# An antibody Fv against a DUF3253 domain protein

The target is a DUF3253 domain-containing protein from Alphaproteobacteria.

Target sequence: MRADAESTILSFVASRPDGTTCPSEVARSLANDHNAPLEWRDYMPAVHEAVDALTARREITLSWKSVVMGERAGPYRISARKQNL

Starting Fv: VH: EVQLQESGPSLVKPSQTLSLTCSVTGDSVTNRDWSWIRKFPGNKLEYMGYISPKGRTNYHPSLKSRISITRDTSKNQHYLQLSSVTTEDTATYYCANGQFDYWGEGTLVTVSA VL: DIVLTQSPATLSVTPGDSVSLSCRASQSISKYLHWYQQKSHESPRLLIKYASQLVSGIPSRFSGSGSGTDFTLSINSVETEDFGMYFCQQIDSLPLTFGGGTKLEIK

Structure prediction before any mutation:
């Protein structure tokens, strides 16, 4: 589950090198891949855990309203890793 | 390839319980969200509810006191029960998966005295 | 409940015409909208998923666009087999809801 969530997140950010995605979009995609799209909210904890792991490894960047955050807190968007800030 | 087939009575009397079966082939009943939808006379569609792979159910709030969706893993079937029916429950009933790309052929149920 | 308003209720056209069918949501549903065709005595047929993704096996004359609250199903050069009912469905929030439908009929 978490490995699938990490893989899905990385796929989204790779396909949007200058854009962002939200955690619910990742959860919906993951749920759809498991043929349970109506239960997509059940995938949110796994998405959040995967986000925390990827952020800790500096593989992604989190932001809200264009403000980068170092640690997940509250609503967030996910983007590709940022260089040298 | 997933295929779905509804079965059950076509005529139910008011106050009785409507019971329908959806038979699933091409996948396990535990592998997908499975939904029930009905179409009223006049072409109005209503989403009734679903059962998830984990067996959790969610029902339309207007039906919550009367509806039950269950499944039988050994028969690869899921079921709709709607209690205390009235003539307003007359509709064509469909089962579908959670992605809505597989639908049964539908079964007309008439509620009449 | 999210209300989906489809317009027009009936659209009368000649085969070969190009048409657009509207679905408007009472609040934003992002891209989480499906389009269906339903002919008499048949089950609904999923045409477009997630506002704009053409379902495998559906003719390319069908397309979908929109996000948020305003969505459009377009049929380029209507064929005789296209006449029937068209429904939108939101899959953003429970309970899932359908629009009231547009009847596409021969002029």
């Amino acid at each position: 589950m978490r490995a699938d969530a990490e893989s899905t997140i990385l796929s989204f950010v790779a396909s949007r090198p200058d854009g962002t995605t939200c955690p619910s979009e990742v959860a919906r995609s993951l749920a759809n891949d498991h043929n349970a799209p109506l239960e997509w909210r059940d995938y949110m904890p796994a998405v959040h855990e995967a986000v925390d792991a990827l952020t800790a490894r500096r593989e992604i960047t989190l932001s809200w309203k264009s403000v980068v955050m170092g640690e997940r807190a509250g609503p967030y968007r996910i983007s590709a890793r940022k260089q040298n800030l | 390839e997933v295929q779905l087939q509804e079965s059950g009575p076509s005529l139910v009397k008011p106050s009785q319980t409507l019971s329908l079966t959806c038979s699933v082939t091409g996948d396990s009943v535990t592998n997908r969200d499975w939904s029930w939808i009905r179409k009223f006379p006049g072409n109005k569609l209503e989403y009734m509810g679903y059962i998830s792979p984990k067996g959790r159910t969610n029902y339309h709030p207007s039906l919550k006191s009367r509806i039950s969706i269950t499944r039988d893993t050994s028969k690869n079937q899921h079921y709709l029960q709607l209690s205390s029916v009235t003539t307003e429950d007359t509709a064509t009933y469909y089962c579908a998966n959670g992605q809505f790309d597989y639908w049964g052929e539908g079964t007309l149920v008439t509620v009449s005295a | 409940d999210i209300v989906l308003t489809q317009s027009p209720a009936t659209l009368s056209v000649t085969p070969g015409d190009s048409v657009s069918l509207s679905c408007r949501a009472s609040q934003s549903i992002s891209k989480y909208l499906h389009w269906y065709q339903q002919k008499s005595h048949e089950s609904p047929r999923l045409l477009i998923k997630y506002a704009s993704q053409l379902v495998s096996g559906i003719p390319s004359r069908f397309s979908g666009s929109g996000s948020g609250t305003d969505f459009t199903l377009s049929i380029n050069s209507v064929e005789t087999e296209d006449f029937g009912m068209y429904f939108c469905q939101q899959i953003d929030s429970l309970p899932l809801t359908f629009g009231g439908g547009t009847k596409l009929e021969i002029k």

All structures and effects on binding described here are computed, and none is measured.

## The heavy-chain CDRs and the target loop

The first mutant has serine in place of H:Arg32 in CDR-H1 and glycine in place of H:Gln99 in CDR-H3, and is predicted to weaken binding. (H: and L: mark the heavy and light chains, target residues have no prefix, and each chain is numbered sequentially.) Serine trades the arginine's packing and hydrogen bond with Asn35 for a bond to its backbone. Glycine loses the glutamine's hydrogen bonds to Asn32 and Asn35 and only grazes Pro37. Either loss could be responsible. The starting Fv remains the baseline, the best design so far, on which each mutant is built.

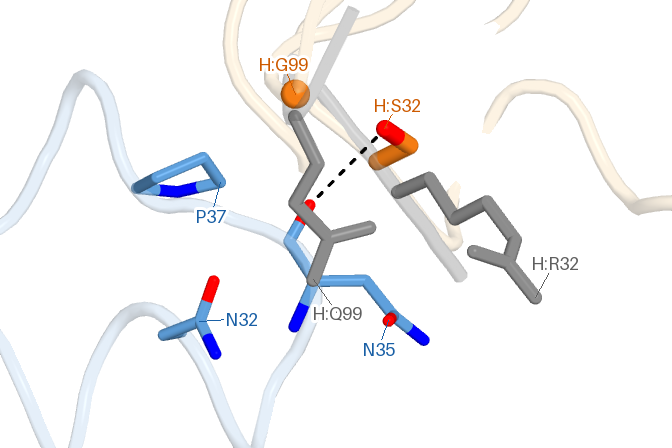
Glycine in place of H:Gln99 and serine in place of H:Arg32 near Asn32, Asn35 and Pro37, with old side chains gray, new ones orange and target residues blue. Only one of the repeated predictions is pictured each time, with dashes for its possible hydrogen bonds; the text counts only contacts that most of the models share.

Glutamate in place of H:Asp33 in CDR-H1, with lysine in place of L:Leu94 in CDR-L3, is expected to help. The longer acid keeps the aspartate's contacts with Asn35, Ala36 and Leu38, and adds packing against Pro37 and a hydrogen bond to the Glu39 backbone, though it approaches that residue's negative charge. The lysine bonds to the Leu38 backbone, where leucine had no lasting contact. Nearby, L:Leu96 settles against Leu38 and H:Tyr50 loses its bond to that backbone. Better reach to the target loop may explain the gain, and both changes enter the baseline.

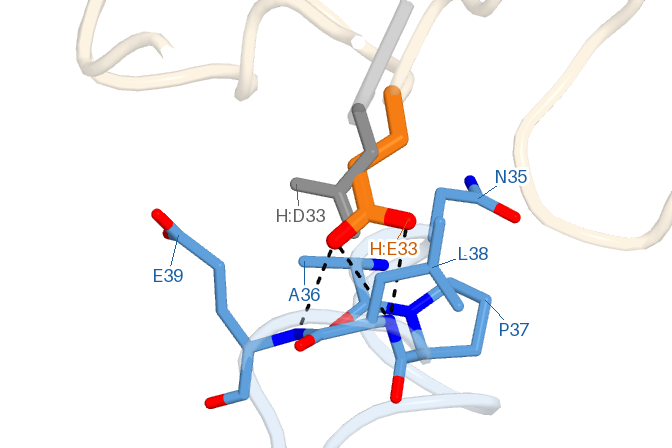
Glutamate in place of H:Asp33, beside the target loop from Asn35 to Glu39.

Lysine in place of H:Arg56 in CDR-H2 and glycine in place of L:Tyr50 in CDR-L2 are together predicted to be harmless, without being an improvement. Arginine forms salt bridges with Glu39 and Asp42, whereas lysine pairs only with Glu39 and lies against it. The tyrosine only brushes Asn32 in this baseline, so glycine probably has little to lose. Neither change is kept.

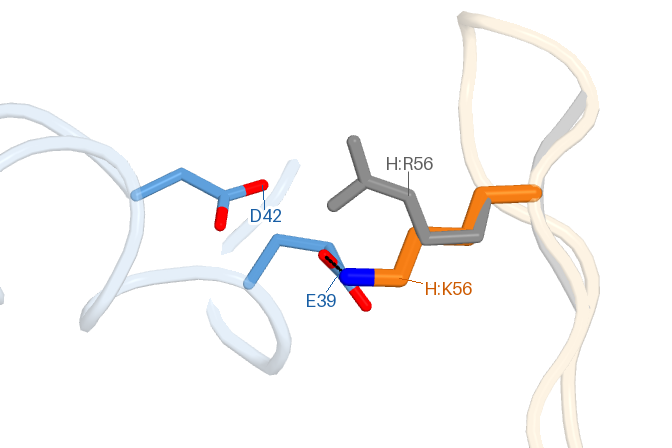
Lysine in place of H:Arg56, with Glu39 and Asp42.

## Along the helix at Glu25, Arg28 and Asn32

Phenylalanine in place of L:Tyr32 in CDR-L1 is predicted to be harmful, and the tyrosine stays. Either ring rests against Arg28, so the contacts do not explain why the hydroxyl matters.

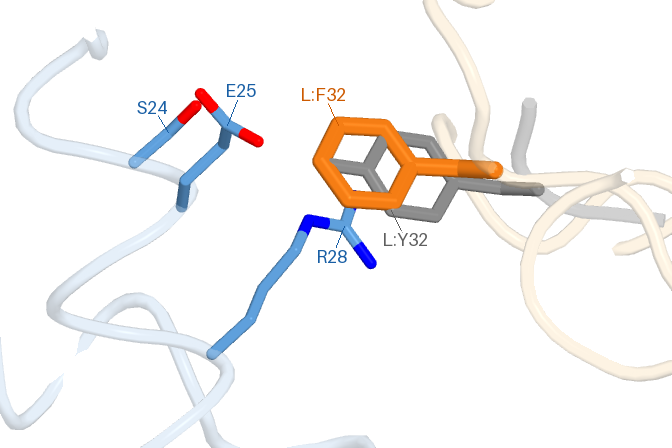
Phenylalanine in place of L:Tyr32, with Ser24, Glu25 and Arg28.

With asparagine in place of H:Gln99, binding is predicted to weaken. The shorter amide still meets Pro37 but loses the hydrogen bonds to Asn32 and Asn35. New contacts from H:Asn31 to Asn35 and from H:Phe100 to Leu38 do not compensate. Since the functional group is the same, reach appears to be what counts, and glutamine is retained.

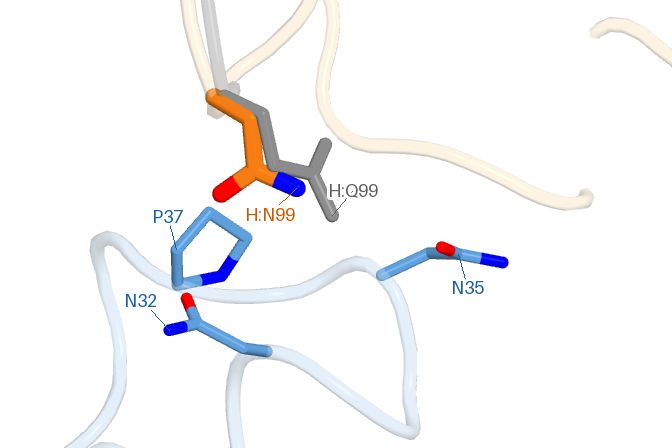
Asparagine in place of H:Gln99, with Asn32, Asn35 and Pro37.

Glutamine in place of L:Asp92 in CDR-L3 is expected to make no real difference. The backbone hydrogen bond to Arg28 survives, and a side-chain hydrogen bond replaces the salt bridge. A neutral polar partner seems to serve this arginine about as well as an acid. The baseline keeps aspartate.

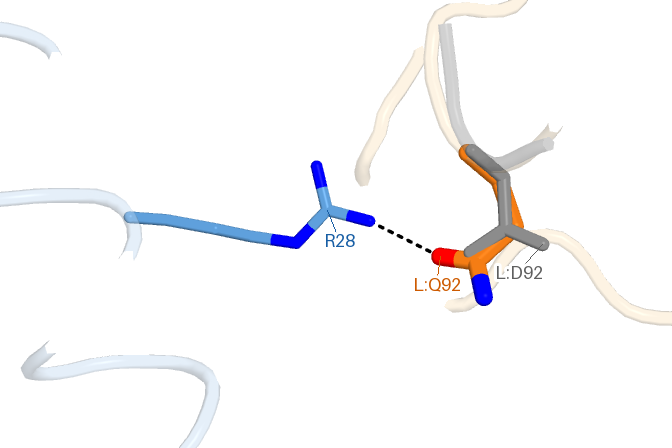
Glutamine in place of L:Asp92, next to Arg28.

Tyrosine in place of L:Lys31 in CDR-L1 is predicted to strengthen binding. The lysine makes a salt bridge with Glu25 but also sits near the positive charge of Arg16. Tyrosine hydrogen-bonds to Glu25 and lies against it, and L:Tyr50 gains a hydrogen bond to Asn32. The likely advantage is that Glu25 stays engaged, with added packing and no repulsion from Arg16. This change joins the baseline.

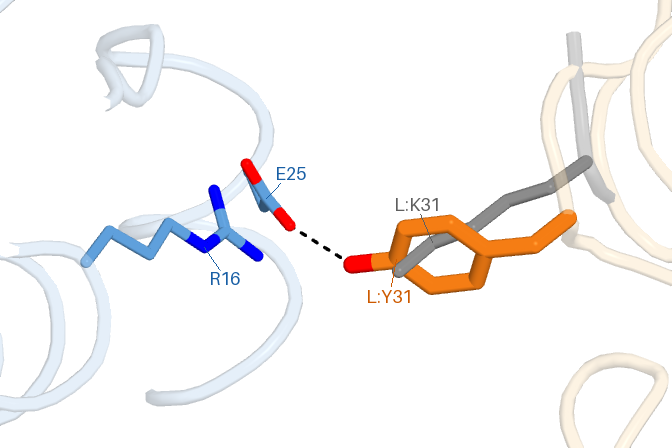
Tyrosine in place of L:Lys31, with Arg16 and Glu25.

## Across the loop and the helix

A mutant with tyrosine in place of H:Ser52 in CDR-H2 and methionine in place of L:Tyr32 is expected to hurt badly and is dropped. In the baseline, the small serine sits against Glu39 and the tyrosine ring against Arg28. The mutant cannot be placed reliably on the target, so crowding near Glu39 and loss of the ring at Arg28 are only possible explanations.

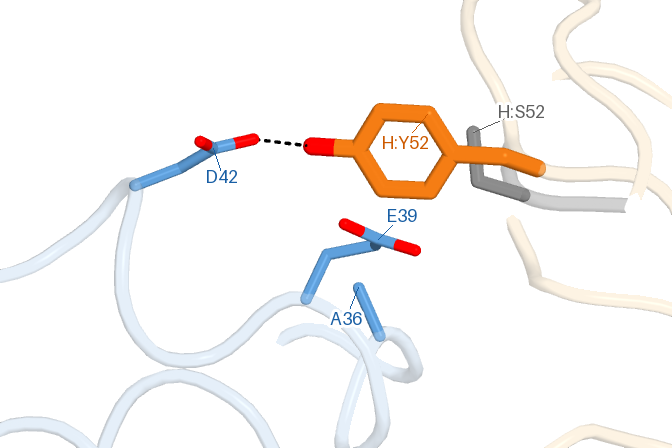
Tyrosine in place of H:Ser52, with Ala36, Glu39 and Asp42.

Valine in place of H:Glu33, combined with glutamate in place of L:Tyr32, is predicted to be very harmful. Again no trustworthy complex emerges, and the baseline stands. A valine side chain cannot hydrogen-bond to the loop backbone, and glutamate offers Arg28 an opposite charge but no flat surface. Either could contribute.

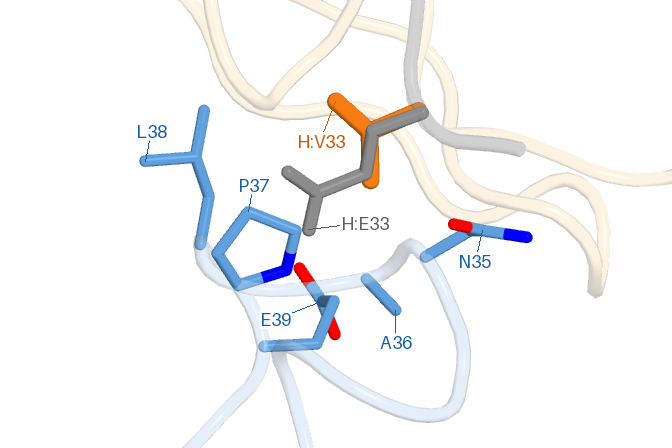
Valine in place of H:Glu33, with the target loop from Asn35 to Glu39.

Glycine in place of H:Asn31 in CDR-H1 and aspartate in place of L:Tyr31 are predicted to weaken binding. The heavy-chain position only skims His34 and Asn35 with either residue. Aspartate loses the tyrosine's hold on Glu25, and L:Tyr50 loses its hydrogen bond to Asn32 while H:Gln99 gains one. An acid is a poor partner for Glu25, which makes the light-chain change the likelier cause, though it is not tested alone. Neither is carried forward.

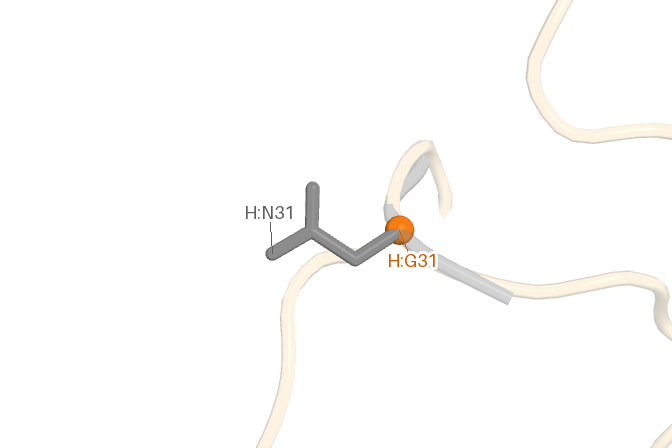
Glycine in place of H:Asn31, with no target residue near enough to draw.

Pairing valine in place of H:Glu33 with glutamine in place of H:Gly98 in CDR-H3 is expected to hurt. Valine retains only the packing against Ala36. The glutamine takes over much of the glutamate's role, covering Ala36 to Leu38 and bonding to the Leu38 backbone, but H:Ser52, H:Pro53 and L:Lys94 all lose contacts with the loop. The compensation looks incomplete, and the baseline is unchanged.

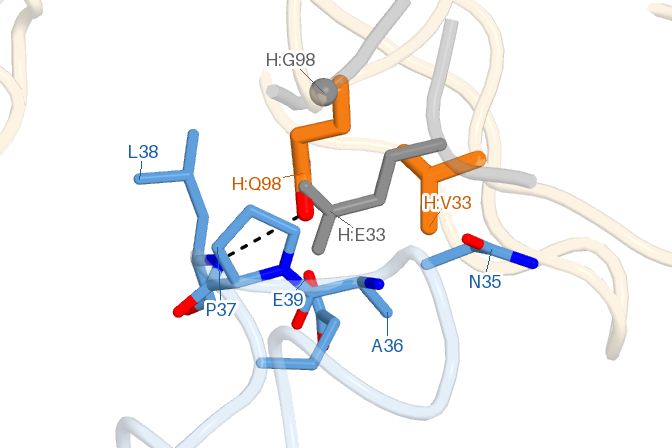
Valine in place of H:Glu33 and glutamine in place of H:Gly98, along Asn35 to Glu39.

## CDR-H3 at Asn32, Asn35 and Pro37

Tryptophan in place of H:Gln99, with tyrosine in place of L:Asp92, is predicted to weaken binding greatly. The indole lies against Asn32, Asn35 and Pro37 and still bonds to Asn35, but the bond to the Asn32 backbone is gone. H:Arg32, H:Glu33 and H:Pro53 also lose loop contacts, suggesting that its bulk disturbs the fit. The tyrosine keeps the backbone bond to Arg28 but, unlike the earlier glutamine, offers nothing in exchange for the salt bridge. Both are discarded.

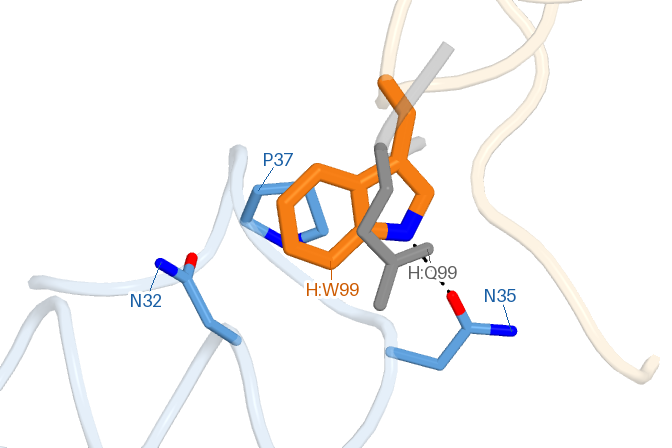
Tryptophan in place of H:Gln99, with Asn32, Asn35 and Pro37.

Proline in place of H:Gly98 and aspartate in place of L:Tyr50 are predicted to be harmful and are not kept. Proline gains packing against Asn35 and Pro37, while neighboring H:Gln99 loses its own against Pro37 and gains a bond to Asn32. Aspartate gives up the tyrosine's hydrogen bond to Asn32. Removing this tyrosine is tolerated in the earlier baseline, where it hardly engages the target, so the cost here could reflect that bond, the new charge or the rigid proline.

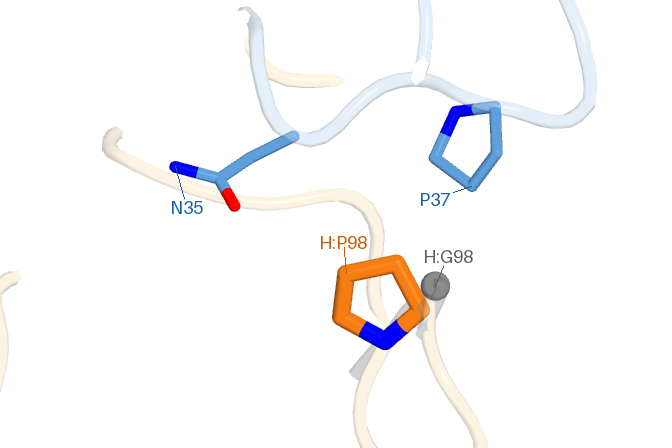
Proline in place of H:Gly98, with Asn35 and Pro37.

With serine in place of H:Gln99 and tyrosine in place of L:Asp92, binding is predicted to weaken sharply. Serine makes only glancing contact with Asn32 and Pro37 and loses the glutamine's hydrogen bonds, while the Arg28 salt bridge again disappears. The effects cannot be separated, but the result fits the idea that short side chains fail to reach from H:99. The baseline holds.

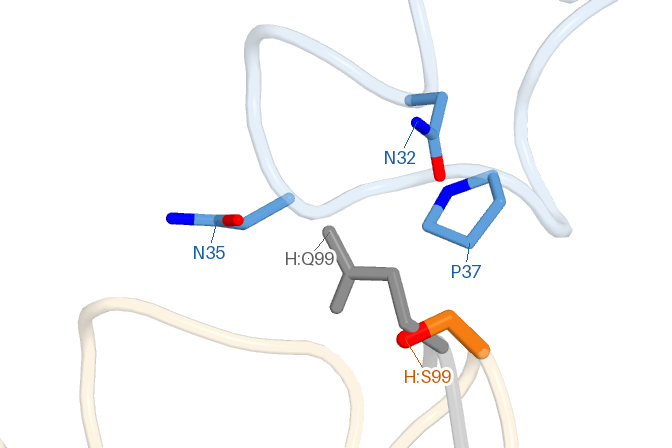
Serine in place of H:Gln99, with Asn32, Asn35 and Pro37.

## CDR-H2 and the light-chain loops

Lysine in place of H:Pro53 in CDR-H2, together with serine in place of L:Leu54 in CDR-L2, is predicted to be helpful. The lysine exchanges proline's packing against Ala36 for a hydrogen bond to the His34 backbone. H:Gln99 gains packing against Asn35 and L:Tyr50 against Asn32, and H:Glu33 is no longer close to the charge of Glu39, although L:Leu96 loosens from Leu38. Neither residue at L:54 has a lasting target contact, so the lysine is the more plausible contributor, but no mutant isolates it. Both pass into the baseline.

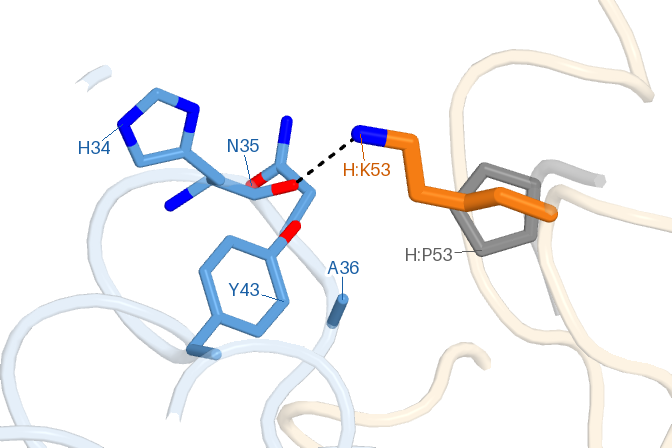
Lysine in place of H:Pro53, with His34, Asn35, Ala36 and Tyr43.

Alanine in place of L:Asp92 and histidine in place of L:Leu96, both in CDR-L3, are expected to hurt severely and are left behind. There is no dependable model of this complex. Alanine would deprive Arg28 of a polar side-chain partner, and histidine would bring a polar ring near the hydrophobic Leu38, but these explanations are conjecture.

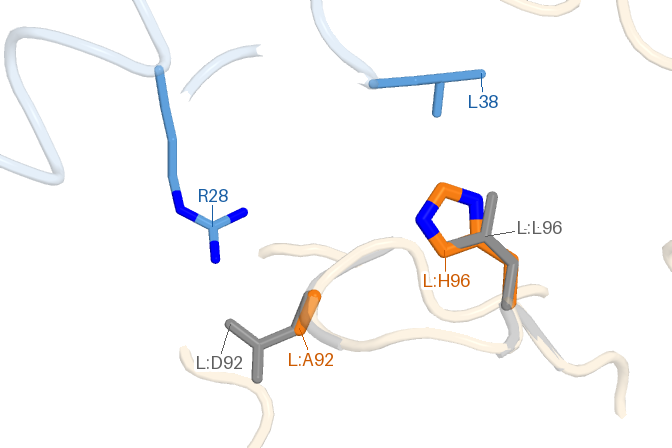
Alanine in place of L:Asp92 and histidine in place of L:Leu96, overlaid on the baseline pose with Arg28 and Leu38.

On its own, lysine in place of H:Arg56 is predicted to be harmless but no better. As before, it keeps the salt bridge to Glu39, adds packing there and lets go of Asp42. The Asp42 bridge therefore seems dispensable when Glu39 is well engaged. Arginine stays.

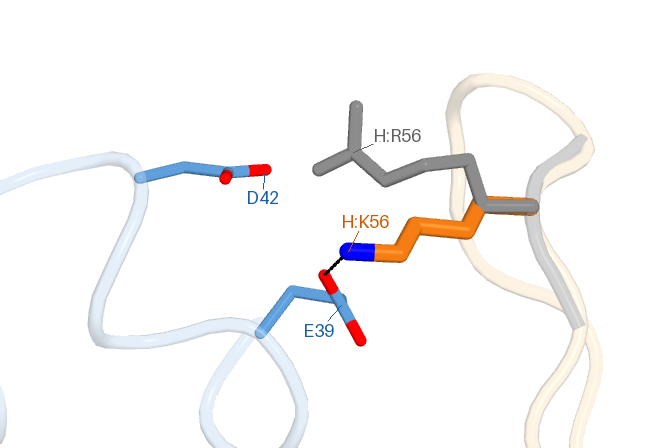
Lysine in place of H:Arg56, beside Glu39 and Asp42.

## The interface as a whole

The best design carries H:Glu33, H:Lys53, L:Tyr31, L:Ser54 and L:Lys94, and is predicted to bind far better than the starting Fv.

Final Fv: VH: EVQLQESGPSLVKPSQTLSLTCSVTGDSVTNREWSWIRKFPGNKLEYMGYISKKGRTNYHPSLKSRISITRDTSKNQHYLQLSSVTTEDTATYYCANGQFDYWGEGTLVTVSA VL: DIVLTQSPATLSVTPGDSVSLSCRASQSISYYLHWYQQKSHESPRLLIKYASQSVSGIPSRFSGSGSGTDFTLSINSVETEDFGMYFCQQIDSKPLTFGGGTKLEIK

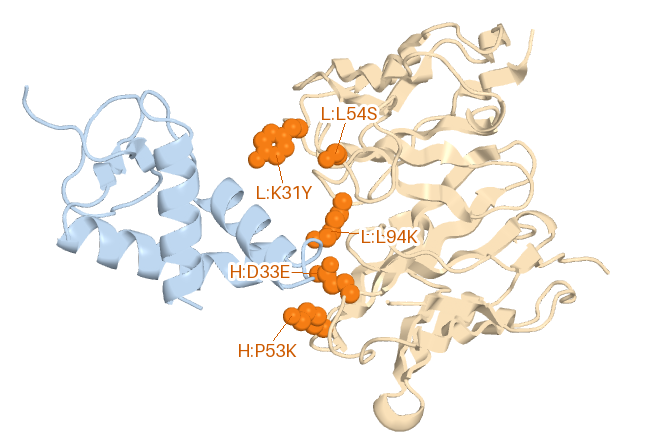
The whole final complex, with the target pale blue, the binder pale orange and the side chains that differ from the start as orange spheres.

Along the target's stretch from His34 to Glu39, the predictions favor long polar side chains that reach its backbone. H:Glu33, H:Lys53 and L:Lys94 all do so, although each arrives with a second change, and L:Lys94 ends up near the like charge of Arg41. Glutamine is preferred at H:99, where it spans Asn32, Asn35 and Pro37. H:Arg32 lies against Asn35, the rings of H:Tyr50 and H:Phe100 cover Leu38, and either arginine or lysine at H:56 can pair with Glu39.

On the helix, they favor tyrosine at L:31 for Glu25, tyrosine at L:32 against Arg28, and a hydrogen-bond acceptor, aspartate or glutamine, at L:92 for the same arginine. L:Tyr50 adds contact with Asn32.

The predictions argue most directly against shortening H:Gln99, removing the hydroxyl of L:Tyr32 and leaving lysine at L:31 near Arg16. On the less certain evidence of paired changes, they also disfavor bulk at H:52 or H:99, replacing H:Gly98, valine at H:33, an acid at L:31, and side chains at L:92 that make no bond to Arg28.